Biochemist: The target is a bacterial HEPN domain-containing protein, possibly just one domain of it, and the binder is a nanobody.

Target sequence: MSQTEIRALLEKAKASLAAAQTLLREGYDDFAASRGYYAMFYVAEALLLALGHSYSKHAAVIAAFGREYAKTGVLDPKFHRLLLDAYRIRNVGDYEIGTPVPKEKAEDICHWAAEFIQAAETYLSKKSSSE

Starting nanobody: QVQLVESGGGLVQAGGSLRLSCTASGYTKNPVMLAWYRQAPGKERELVAAIDMEGEPVYADSVKGRFTISRDNTKNTVSLQMDSLKPEDTAVYYCNAITTYDRSFSAESFWGQGTQVTVSS

Computed backbone of the complex, before any changes:
Amino acid sequence: MSQTEIRALLEKAKASLAAAQTLLREGYDDFAASRGYYAMFYVAEALLLALGHSYSKHAAVIAAFGREYAKTGVLDPKFHRLLLDAYRIRNVGDYEIGTPVPKEKAEDICHWAAEFIQAAETYLSKKSSSE
Amino acid sequence: QVQLVESGGGLVQAGGSLRLSCTASGYTKNPVMLAWYRQAPGKERELVAAIDMEGEPVYADSVKGRFTISRDNTKNTVSLQMDSLKPEDTAVYYCNAITTYDRSFSAESFWGQGTQVTVSS
Repeated sequence: MSQTEIRALLEKAKASLAAAQTLLREGYDDFAASRGYYAMFYVAEALLLALGHSYSKHAAVIAAFGREYAKTGVLDPKFHRLLLDAYRIRNVGDYEIGTPVPKEKAEDICHWAAEFIQAAETYLSKKSSSE
Repeated sequence: QVQLVESGGGLVQAGGSLRLSCTASGYTKNPVMLAWYRQAPGKERELVAAIDMEGEPVYADSVKGRFTISRDNTKNTVSLQMDSLKPEDTAVYYCNAITTYDRSFSAESFWGQGTQVTVSS
């Protein structure tokens, strides 16, 4: 059932954030930013799965989240911008040789992920109660 | 208690390959992240590669394209395939497991004893 899968995605998000926070404490800011991005990505997948949608590509997940949740105002539109920012920061570490992710950006992504997880849990809890 | 056992280290010539393996036991949940770290003499320990529960890897820039991390959740193992080895890859390699505590969003690290990798020219 999709509720089991939605819960599994949210657990993956929380696990990824915990790993990101450990990497941040250890001074591996690029890895922390990557794990923080995946925490946010799994939240977006969980929210889309709650609408019966799933996608195979990161760009498709991000776009669909923006369309279904941010543009509509169902969730704070900032989460789409923050997810995009995290995605770009993750990709910079892969493609801009010699330009490490700043510690402050890795910290920001971890904070964004924590906030996004909380918003998604609150929303999904209310949706379950009304059904 | 969590136990991590590394294997596969040794001496190899530059350009060669090694496969490290680490088996984790003594815990009730799959770790949220498994990783390989290394420490060369006189240097600080550094993260080499990590892989999450979904199999998504990250790599240090110095090993991208040469090393491949993988995990087998059915055997609780993590492996590091090391190709195109260079003398600067010489180090003690440590397996690391990161677990979480559900209620507090905190993580705890468990470490193996390490396995020596020596790359000669």

What is the site like?

Structural biologist: It is mostly helical. One stretch runs from target Glu11 to Glu26, with small alanines among charged side chains. A loop carries Tyr28, and another helical stretch presents Phe31, Arg35, Tyr38 and Tyr42. Numbering is sequential along each chain, not by an antibody scheme. The structures and all effects on binding are computed, so they are plausible estimates rather than measurements.

Biochemist: The starting nanobody is the current lead. What does Ala107→Leu do in its CDR3?

Structural biologist: It gives a predicted loss. Ala107 only grazes target Ala18 and Thr22, and with leucine the nanobody has no reliable placement. There may be too little room for the larger side chain.

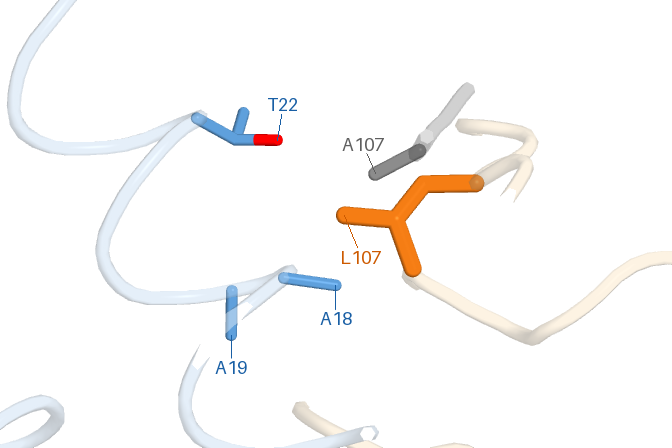
Ala107→Leu near target Ala18, Ala19 and Thr22, with the old side chain gray, the new one orange and target residues blue. Each close-up shows one of several predicted models, with close polar atoms joined by dashes; only those that persist from model to model count as bonds in the text.

Biochemist: What about Thr100→Leu with Asp102→Tyr, also in CDR3?

Structural biologist: That variant is expected to be a weaker binder. Neither original residue touches the target consistently, and the variant's position is uncertain, so contacts offer no explanation.

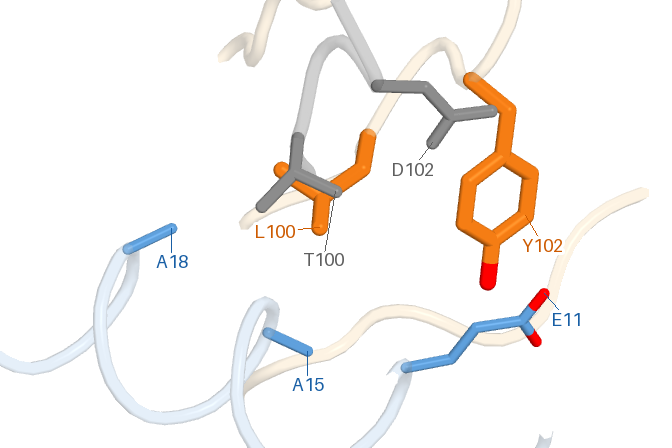
Thr100→Leu and Asp102→Tyr, overlaid on the earlier pose, with target Glu11, Ala15 and Ala18.

Biochemist: And Val32→Leu in CDR1 with Tyr59→Gly in CDR2?

Structural biologist: The pair is a predicted loss, with no clear docking arrangement. Val32 rests on target Ala19, while Tyr59 has no lasting contact. Leucine might crowd the helix, or glycine might loosen the nanobody's backbone.

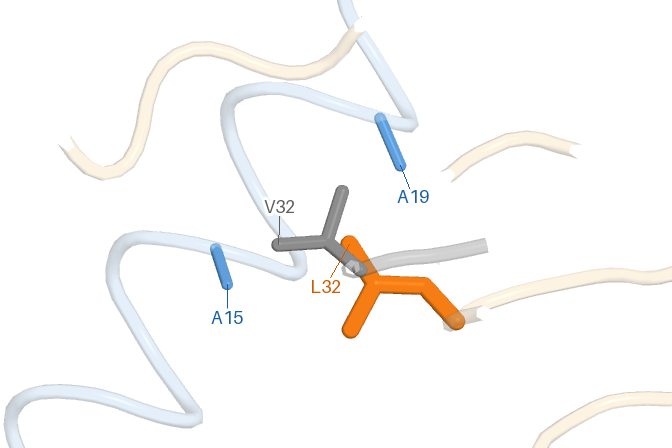
Val32→Leu beside target Ala15 and Ala19.

Biochemist: How do Asp52→Tyr and Glu56→Tyr fare in CDR2?

Structural biologist: Weaker binding is expected. Asp52 forms a salt bridge with target Arg35, and Glu56 lies against target Tyr38 and hydrogen-bonds to it. The variant replaces both partners at once and finds no dependable pose, so neither tyrosine can be singled out.

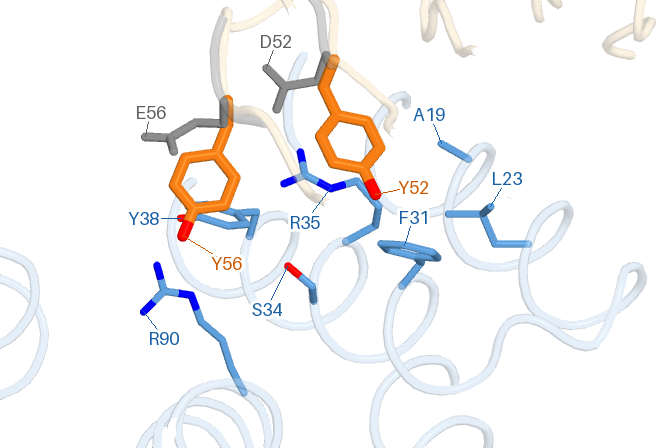
Asp52→Tyr and Glu56→Tyr, overlaid on the earlier pose, with target residues including Arg35 and Tyr38.

Biochemist: What happens with Asp52→Asn and Pro57→Gly?

Structural biologist: The result is a predicted loss, and the placement is uncertain. Asparagine keeps aspartate's shape but lacks the charge that pairs with target Arg35. Pro57 makes no regular contact, though glycine could make CDR2 floppier. Either might contribute.

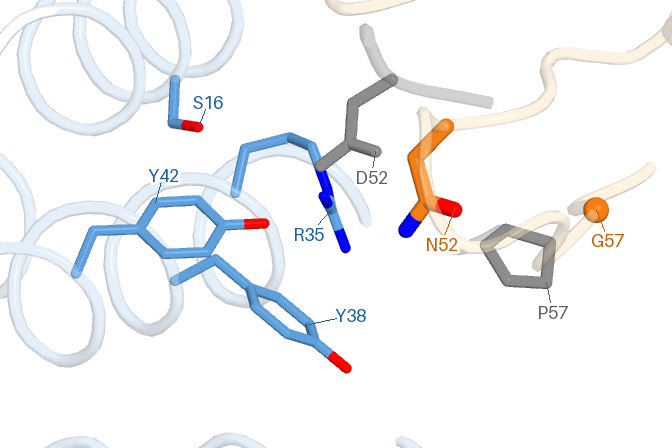
Asp52→Asn and Pro57→Gly with target Ser16, Arg35, Tyr38 and Tyr42.

Biochemist: And Met33→Leu in CDR1 with Ala107→Thr?

Structural biologist: Predicted binding is essentially unchanged. Leu33 sits against target Leu23 as methionine does, and Thr107 rests on target Ala18. The nanobody shifts, so its Phe105 reaches target Leu17 while its Tyr37 leaves target Tyr28. These changes may cancel out. The starting design remains the current lead.

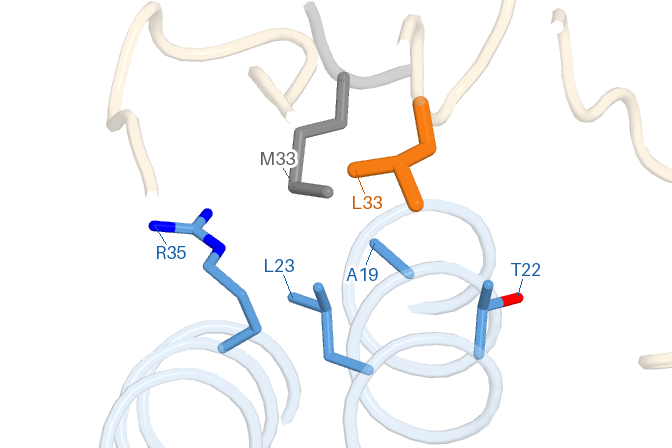
Met33→Leu with target Ala19, Thr22, Leu23 and Arg35.

Biochemist: What does Glu56→Asp do alone?

Structural biologist: It makes no appreciable predicted difference and is not kept. The shorter acid retains the hydrogen bond to target Tyr38 and adds a salt bridge to target Arg90, but no longer packs against the tyrosine. An extra ion pair need not bring a net benefit.

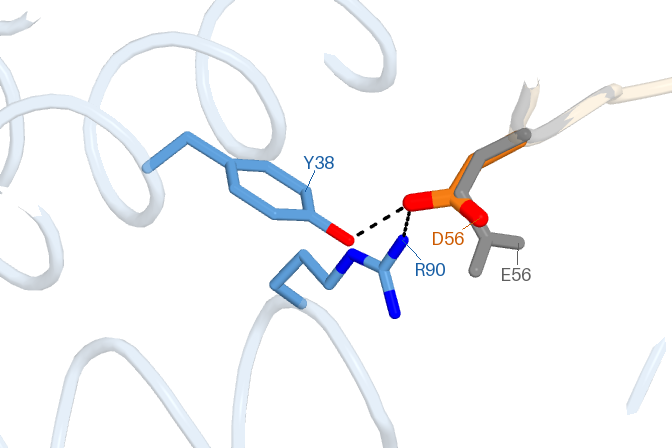
Glu56→Asp with target Tyr38 and Arg90, the old binder overlaid on the new pose.

Biochemist: What about Met53→Phe in CDR2 with Ala107→Thr?

Structural biologist: This is a predicted gain and becomes the current lead. Met53 has no stable contact, whereas Phe53 lies across target Lys12, Ala15 and Ser16. Thr107 only brushes target Ala18 and Arg25. The pose shifts: binder Val32 meets target Ala18, and binder Tyr37 trades target Tyr28 for packing and a hydrogen bond with Glu26. A flat ring covering small helix residues is a plausible cause, though its effect is not isolated.

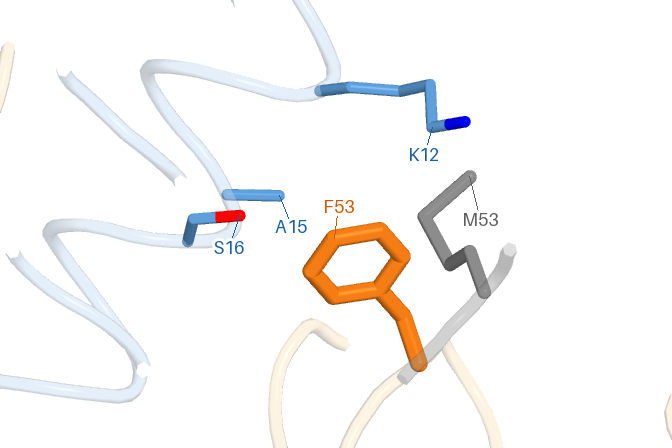
Met53→Phe with target Lys12, Ala15 and Ser16.

Biochemist: From there, how do Phe53→Glu and Thr107→Phe fare?

Structural biologist: They bring a large predicted loss, and no convincing complex emerges. A charge replaces the ring covering target Lys12, Ala15 and Ser16. Meanwhile, position 107, close to target Ala18 and Arg25, receives a bulky group that may not fit, as suspected for leucine.

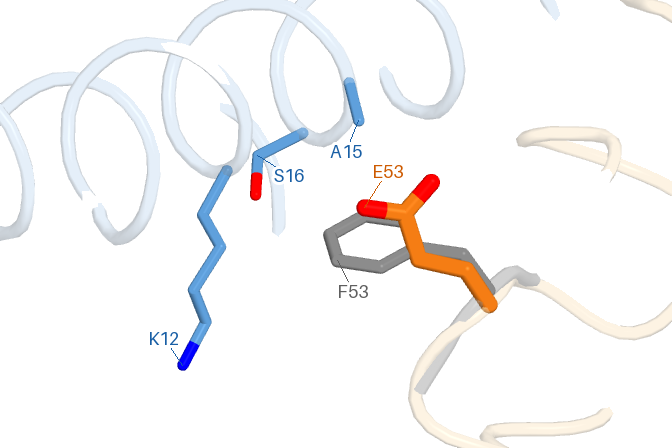
Phe53→Glu, overlaid on the earlier pose, with target Lys12, Ala15 and Ser16.

Biochemist: And Glu56→Arg?

Structural biologist: It is expected to be a stronger binder, and is now the current lead. In the shifted pose, Glu56 hardly reaches target Arg35, while Arg56 packs against it. Arginines can stack their flat ends, but this also brings two positive charges together, so the contacts do not fully explain the improvement.

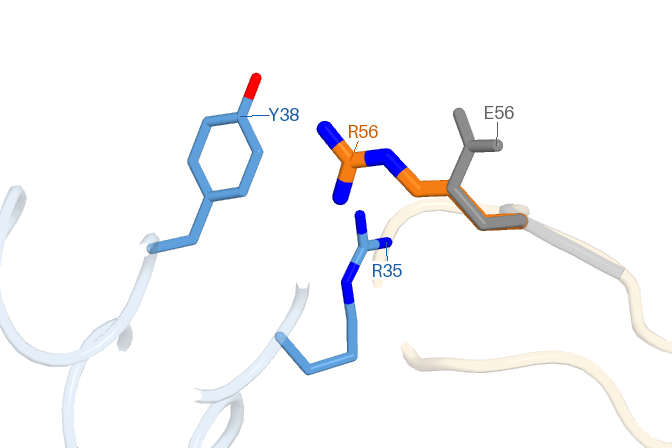
Glu56→Arg with target Arg35 and Tyr38.

Biochemist: What do Phe53→His and Arg56→Lys do?

Structural biologist: Much weaker binding is expected, with no trustworthy pose. Histidine offers a smaller, more polar ring to the patch around target Ala15. Lysine keeps the positive charge near target Arg35 but lacks arginine's flat end. Substitutions that look conservative can be costly, at least in combination.

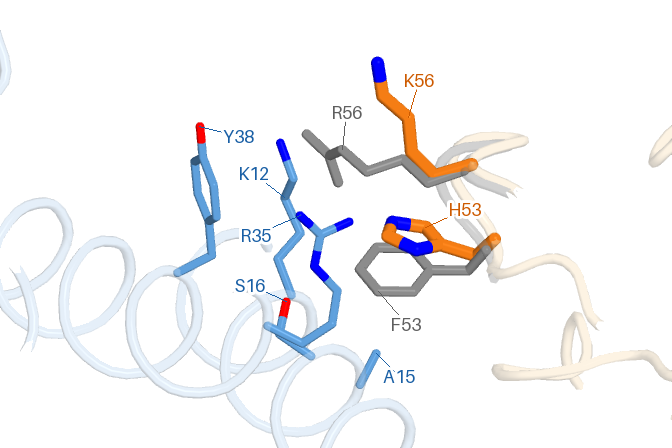
Phe53→His and Arg56→Lys, overlaid on the earlier pose, with target Lys12, Ala15, Ser16, Arg35 and Tyr38.

Biochemist: How about Glu54→Val in CDR2 with Ile98→Lys in CDR3?

Structural biologist: The predicted loss is large, and the nanobody has no well-defined position. Glu54 leans on target Tyr42 and hydrogen-bonds to it, a bond valine's side chain cannot make. Ile98 lightly touches target Thr22, where lysine might leave a charge without a partner.

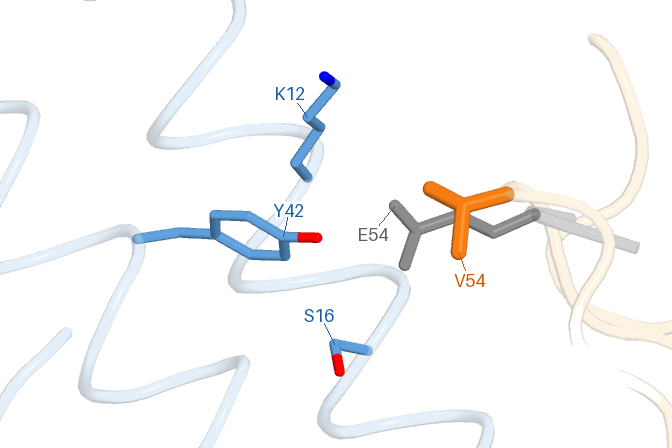
Glu54→Val with target Lys12, Ser16 and Tyr42.

Biochemist: What do Thr100→Leu and Asp102→Tyr do on the current lead?

Structural biologist: Here they give a large predicted gain, and both are carried forward. Thr100 just skims target Ala18, and Asp102 has no consistent partner. Leu100 covers target Lys14, Ala15 and Ala18, while Tyr102 lies against target Glu11 and Lys14. Alanines and the carbon stems of charged residues both offer surface for nonpolar packing.

The same pair is a predicted loss on the starting nanobody. Presumably Phe53, Arg56 and Thr107, or some of them, now position CDR3 where its larger side chains can fit.

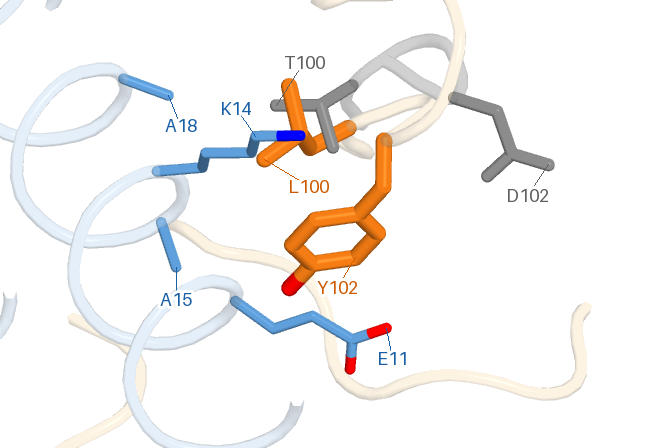
Thr100→Leu and Asp102→Tyr with target Glu11, Lys14, Ala15 and Ala18.

Biochemist: And Asp52→Phe?

Structural biologist: This variant is expected to bind more strongly and takes over as the current lead. The salt bridge to target Arg35 gives way to a ring packed against Ala19, Leu23 and Arg35 itself, which probably suits this partly hydrophobic spot better. Binder Phe53 also reaches target Tyr42. In the framework, Tyr37 and Leu47 leave target Glu26, and Leu47 gains contact with target Phe31 and a backbone hydrogen bond to Tyr28.

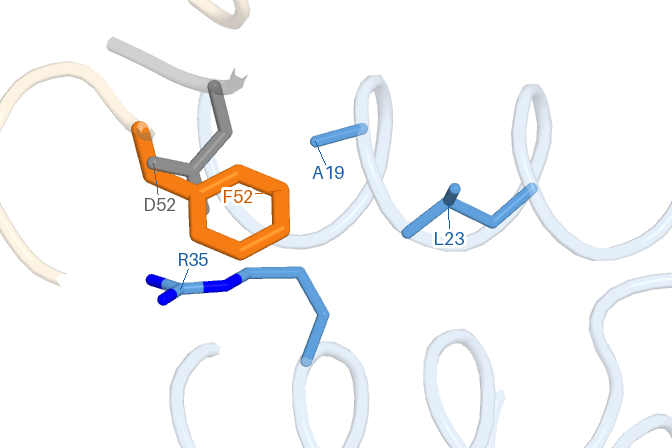
Asp52→Phe with target Ala19, Leu23 and Arg35.

Biochemist: What does Glu54→Gln do?

Structural biologist: It causes a large predicted loss. In the current lead, Glu54 is the residue forming a salt bridge with target Arg35. Gln54 instead touches target Lys12 and makes a backbone hydrogen bond with Arg35. The pose moves, pulling binder Phe53 off target Ser16 and Tyr42, and binder Arg56 off Tyr38. Since the side chains are similar in size, the negative charge appears to anchor CDR2.

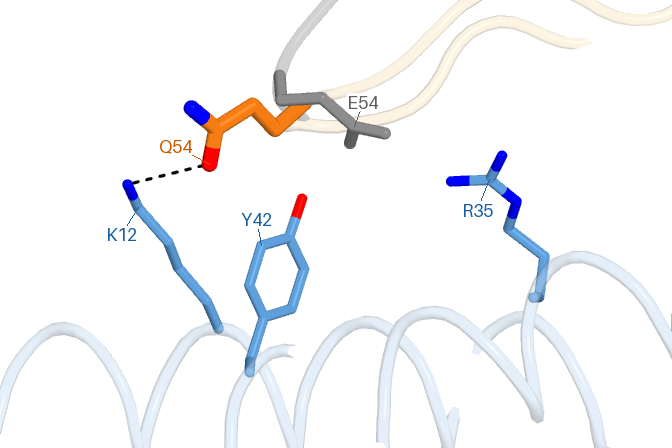
Glu54→Gln with target Lys12, Arg35 and Tyr42.

Biochemist: What about Phe52→Asp and Arg56→Glu, restoring both starting residues?

Structural biologist: That is expected to be a weaker binder. Asp52 regains its salt bridge with target Arg35 but gives up the packing on Ala19 and Leu23. Arg56 by now lies against target Tyr38 and hydrogen-bonds to it, whereas Glu56 merely grazes Arg35. The framework returns to target Glu26, and Phe53 loses target Tyr42. More acids around Arg35 do not seem to compensate for lost packing.

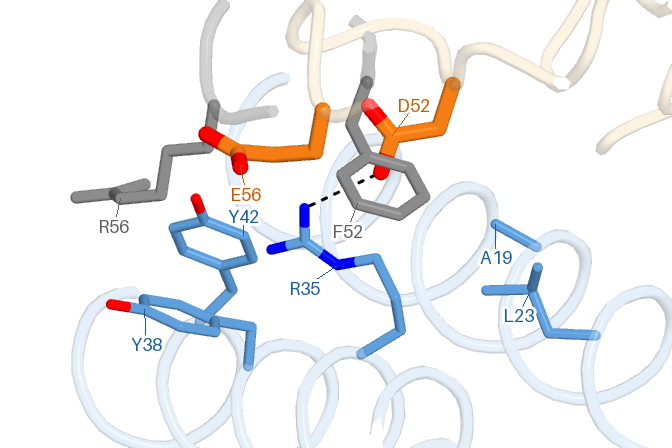
Phe52→Asp and Arg56→Glu with target Ala19, Leu23, Arg35, Tyr38 and Tyr42.

Biochemist: And Phe53→Ile with Arg56→His?

Structural biologist: Predicted binding stays about level, so the current lead stands. Ile53 keeps only target Ala15 of phenylalanine's partners, and His56 just brushes target Arg35 and Tyr38. Binder Glu54 may make up the difference, gaining contact with target Lys12 and a hydrogen bond to Tyr42. Neither Phe53 nor Arg56 looks indispensable in this setting.

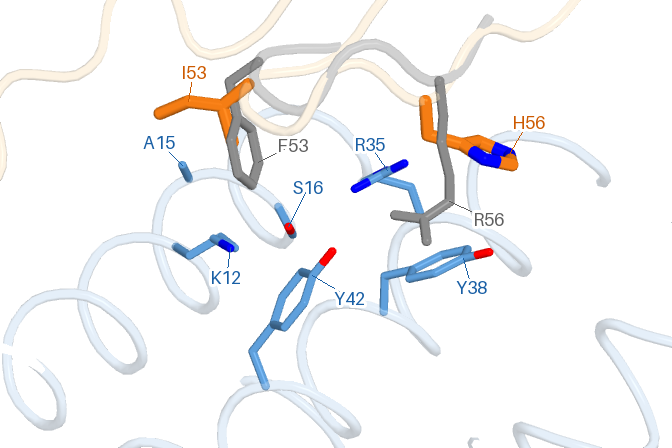
Phe53→Ile and Arg56→His with target Lys12, Ala15, Ser16, Arg35, Tyr38 and Tyr42.

Biochemist: How do Ile98→Ala and Leu100→Ala fare?

Structural biologist: Together they are a predicted loss. Ala98 still meets target Thr22, but Ala100 loses target Lys14 and scarcely reaches Ala18. Binder Tyr102 also leaves target Glu11, and Phe53 leaves Ser16 and Tyr42. New contacts from binder Val32 and Glu54 apparently fall short. The contacts suggest that shortening Leu100 matters more, though the mutations are not separated.

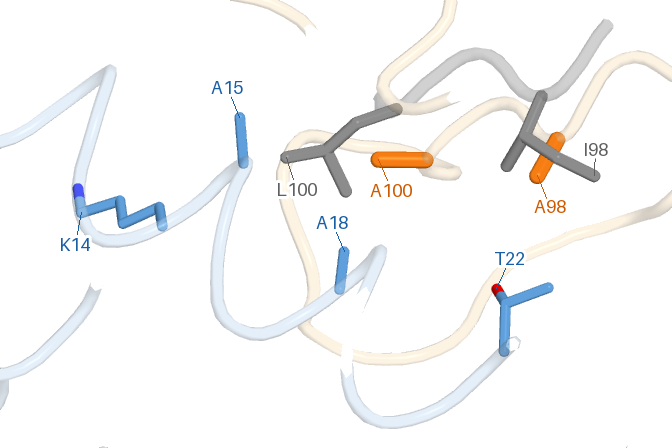
Ile98→Ala and Leu100→Ala with target Lys14, Ala15, Ala18 and Thr22.

Biochemist: Which design comes out best overall?

Structural biologist: The one carrying Asp52→Phe, Met53→Phe, Glu56→Arg, Thr100→Leu, Asp102→Tyr and Ala107→Thr. It is expected to be a much stronger binder than the starting nanobody, and its interface is predicted with confidence.

Final sequence: QVQLVESGGGLVQAGGSLRLSCTASGYTKNPVMLAWYRQAPGKERELVAAIFFEGRPVYADSVKGRFTISRDNTKNTVSLQMDSLKPEDTAVYYCNAITLYYRSFSTESFWGQGTQVTVSS

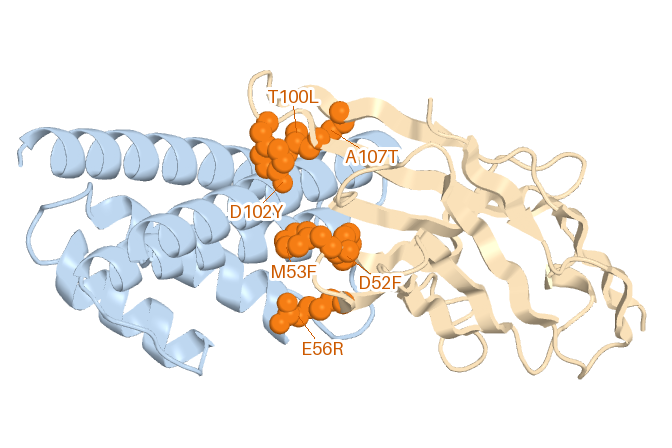
The whole final complex, with the target pale blue, the binder pale orange and side chains that differ from the start as orange spheres.

Biochemist: So what does this target want from a binder?

Structural biologist: The predictions favor broad nonpolar coverage of its helices, with one well-placed acid. In CDR2, that means phenylalanine at 52 against target Ala19, Leu23 and Arg35, a hydrophobic residue at 53 over target Ala15, and glutamate at 54 paired with target Arg35. Arginine serves at 56 beside target Tyr38, although histidine is tolerated alongside Ile53.

In CDR3, they favor leucine at 100 and tyrosine at 102 over target Glu11, Lys14 and Ala18, a pair that helps only with the earlier mutations in place. The binder's original residues complete the interface: Val32 on target Ala15, Met33 on Leu23, Leu47 on Tyr28 and Phe31, Val58 on Phe31, Ile98 on Thr22, and Phe105 on Lys14.

The clearest thing to avoid is neutralizing Glu54. Bulk at 107 also looks unfavorable, as do, on evidence from paired mutations only, polar residues at 53 and trimming positions 98 and 100 to alanine.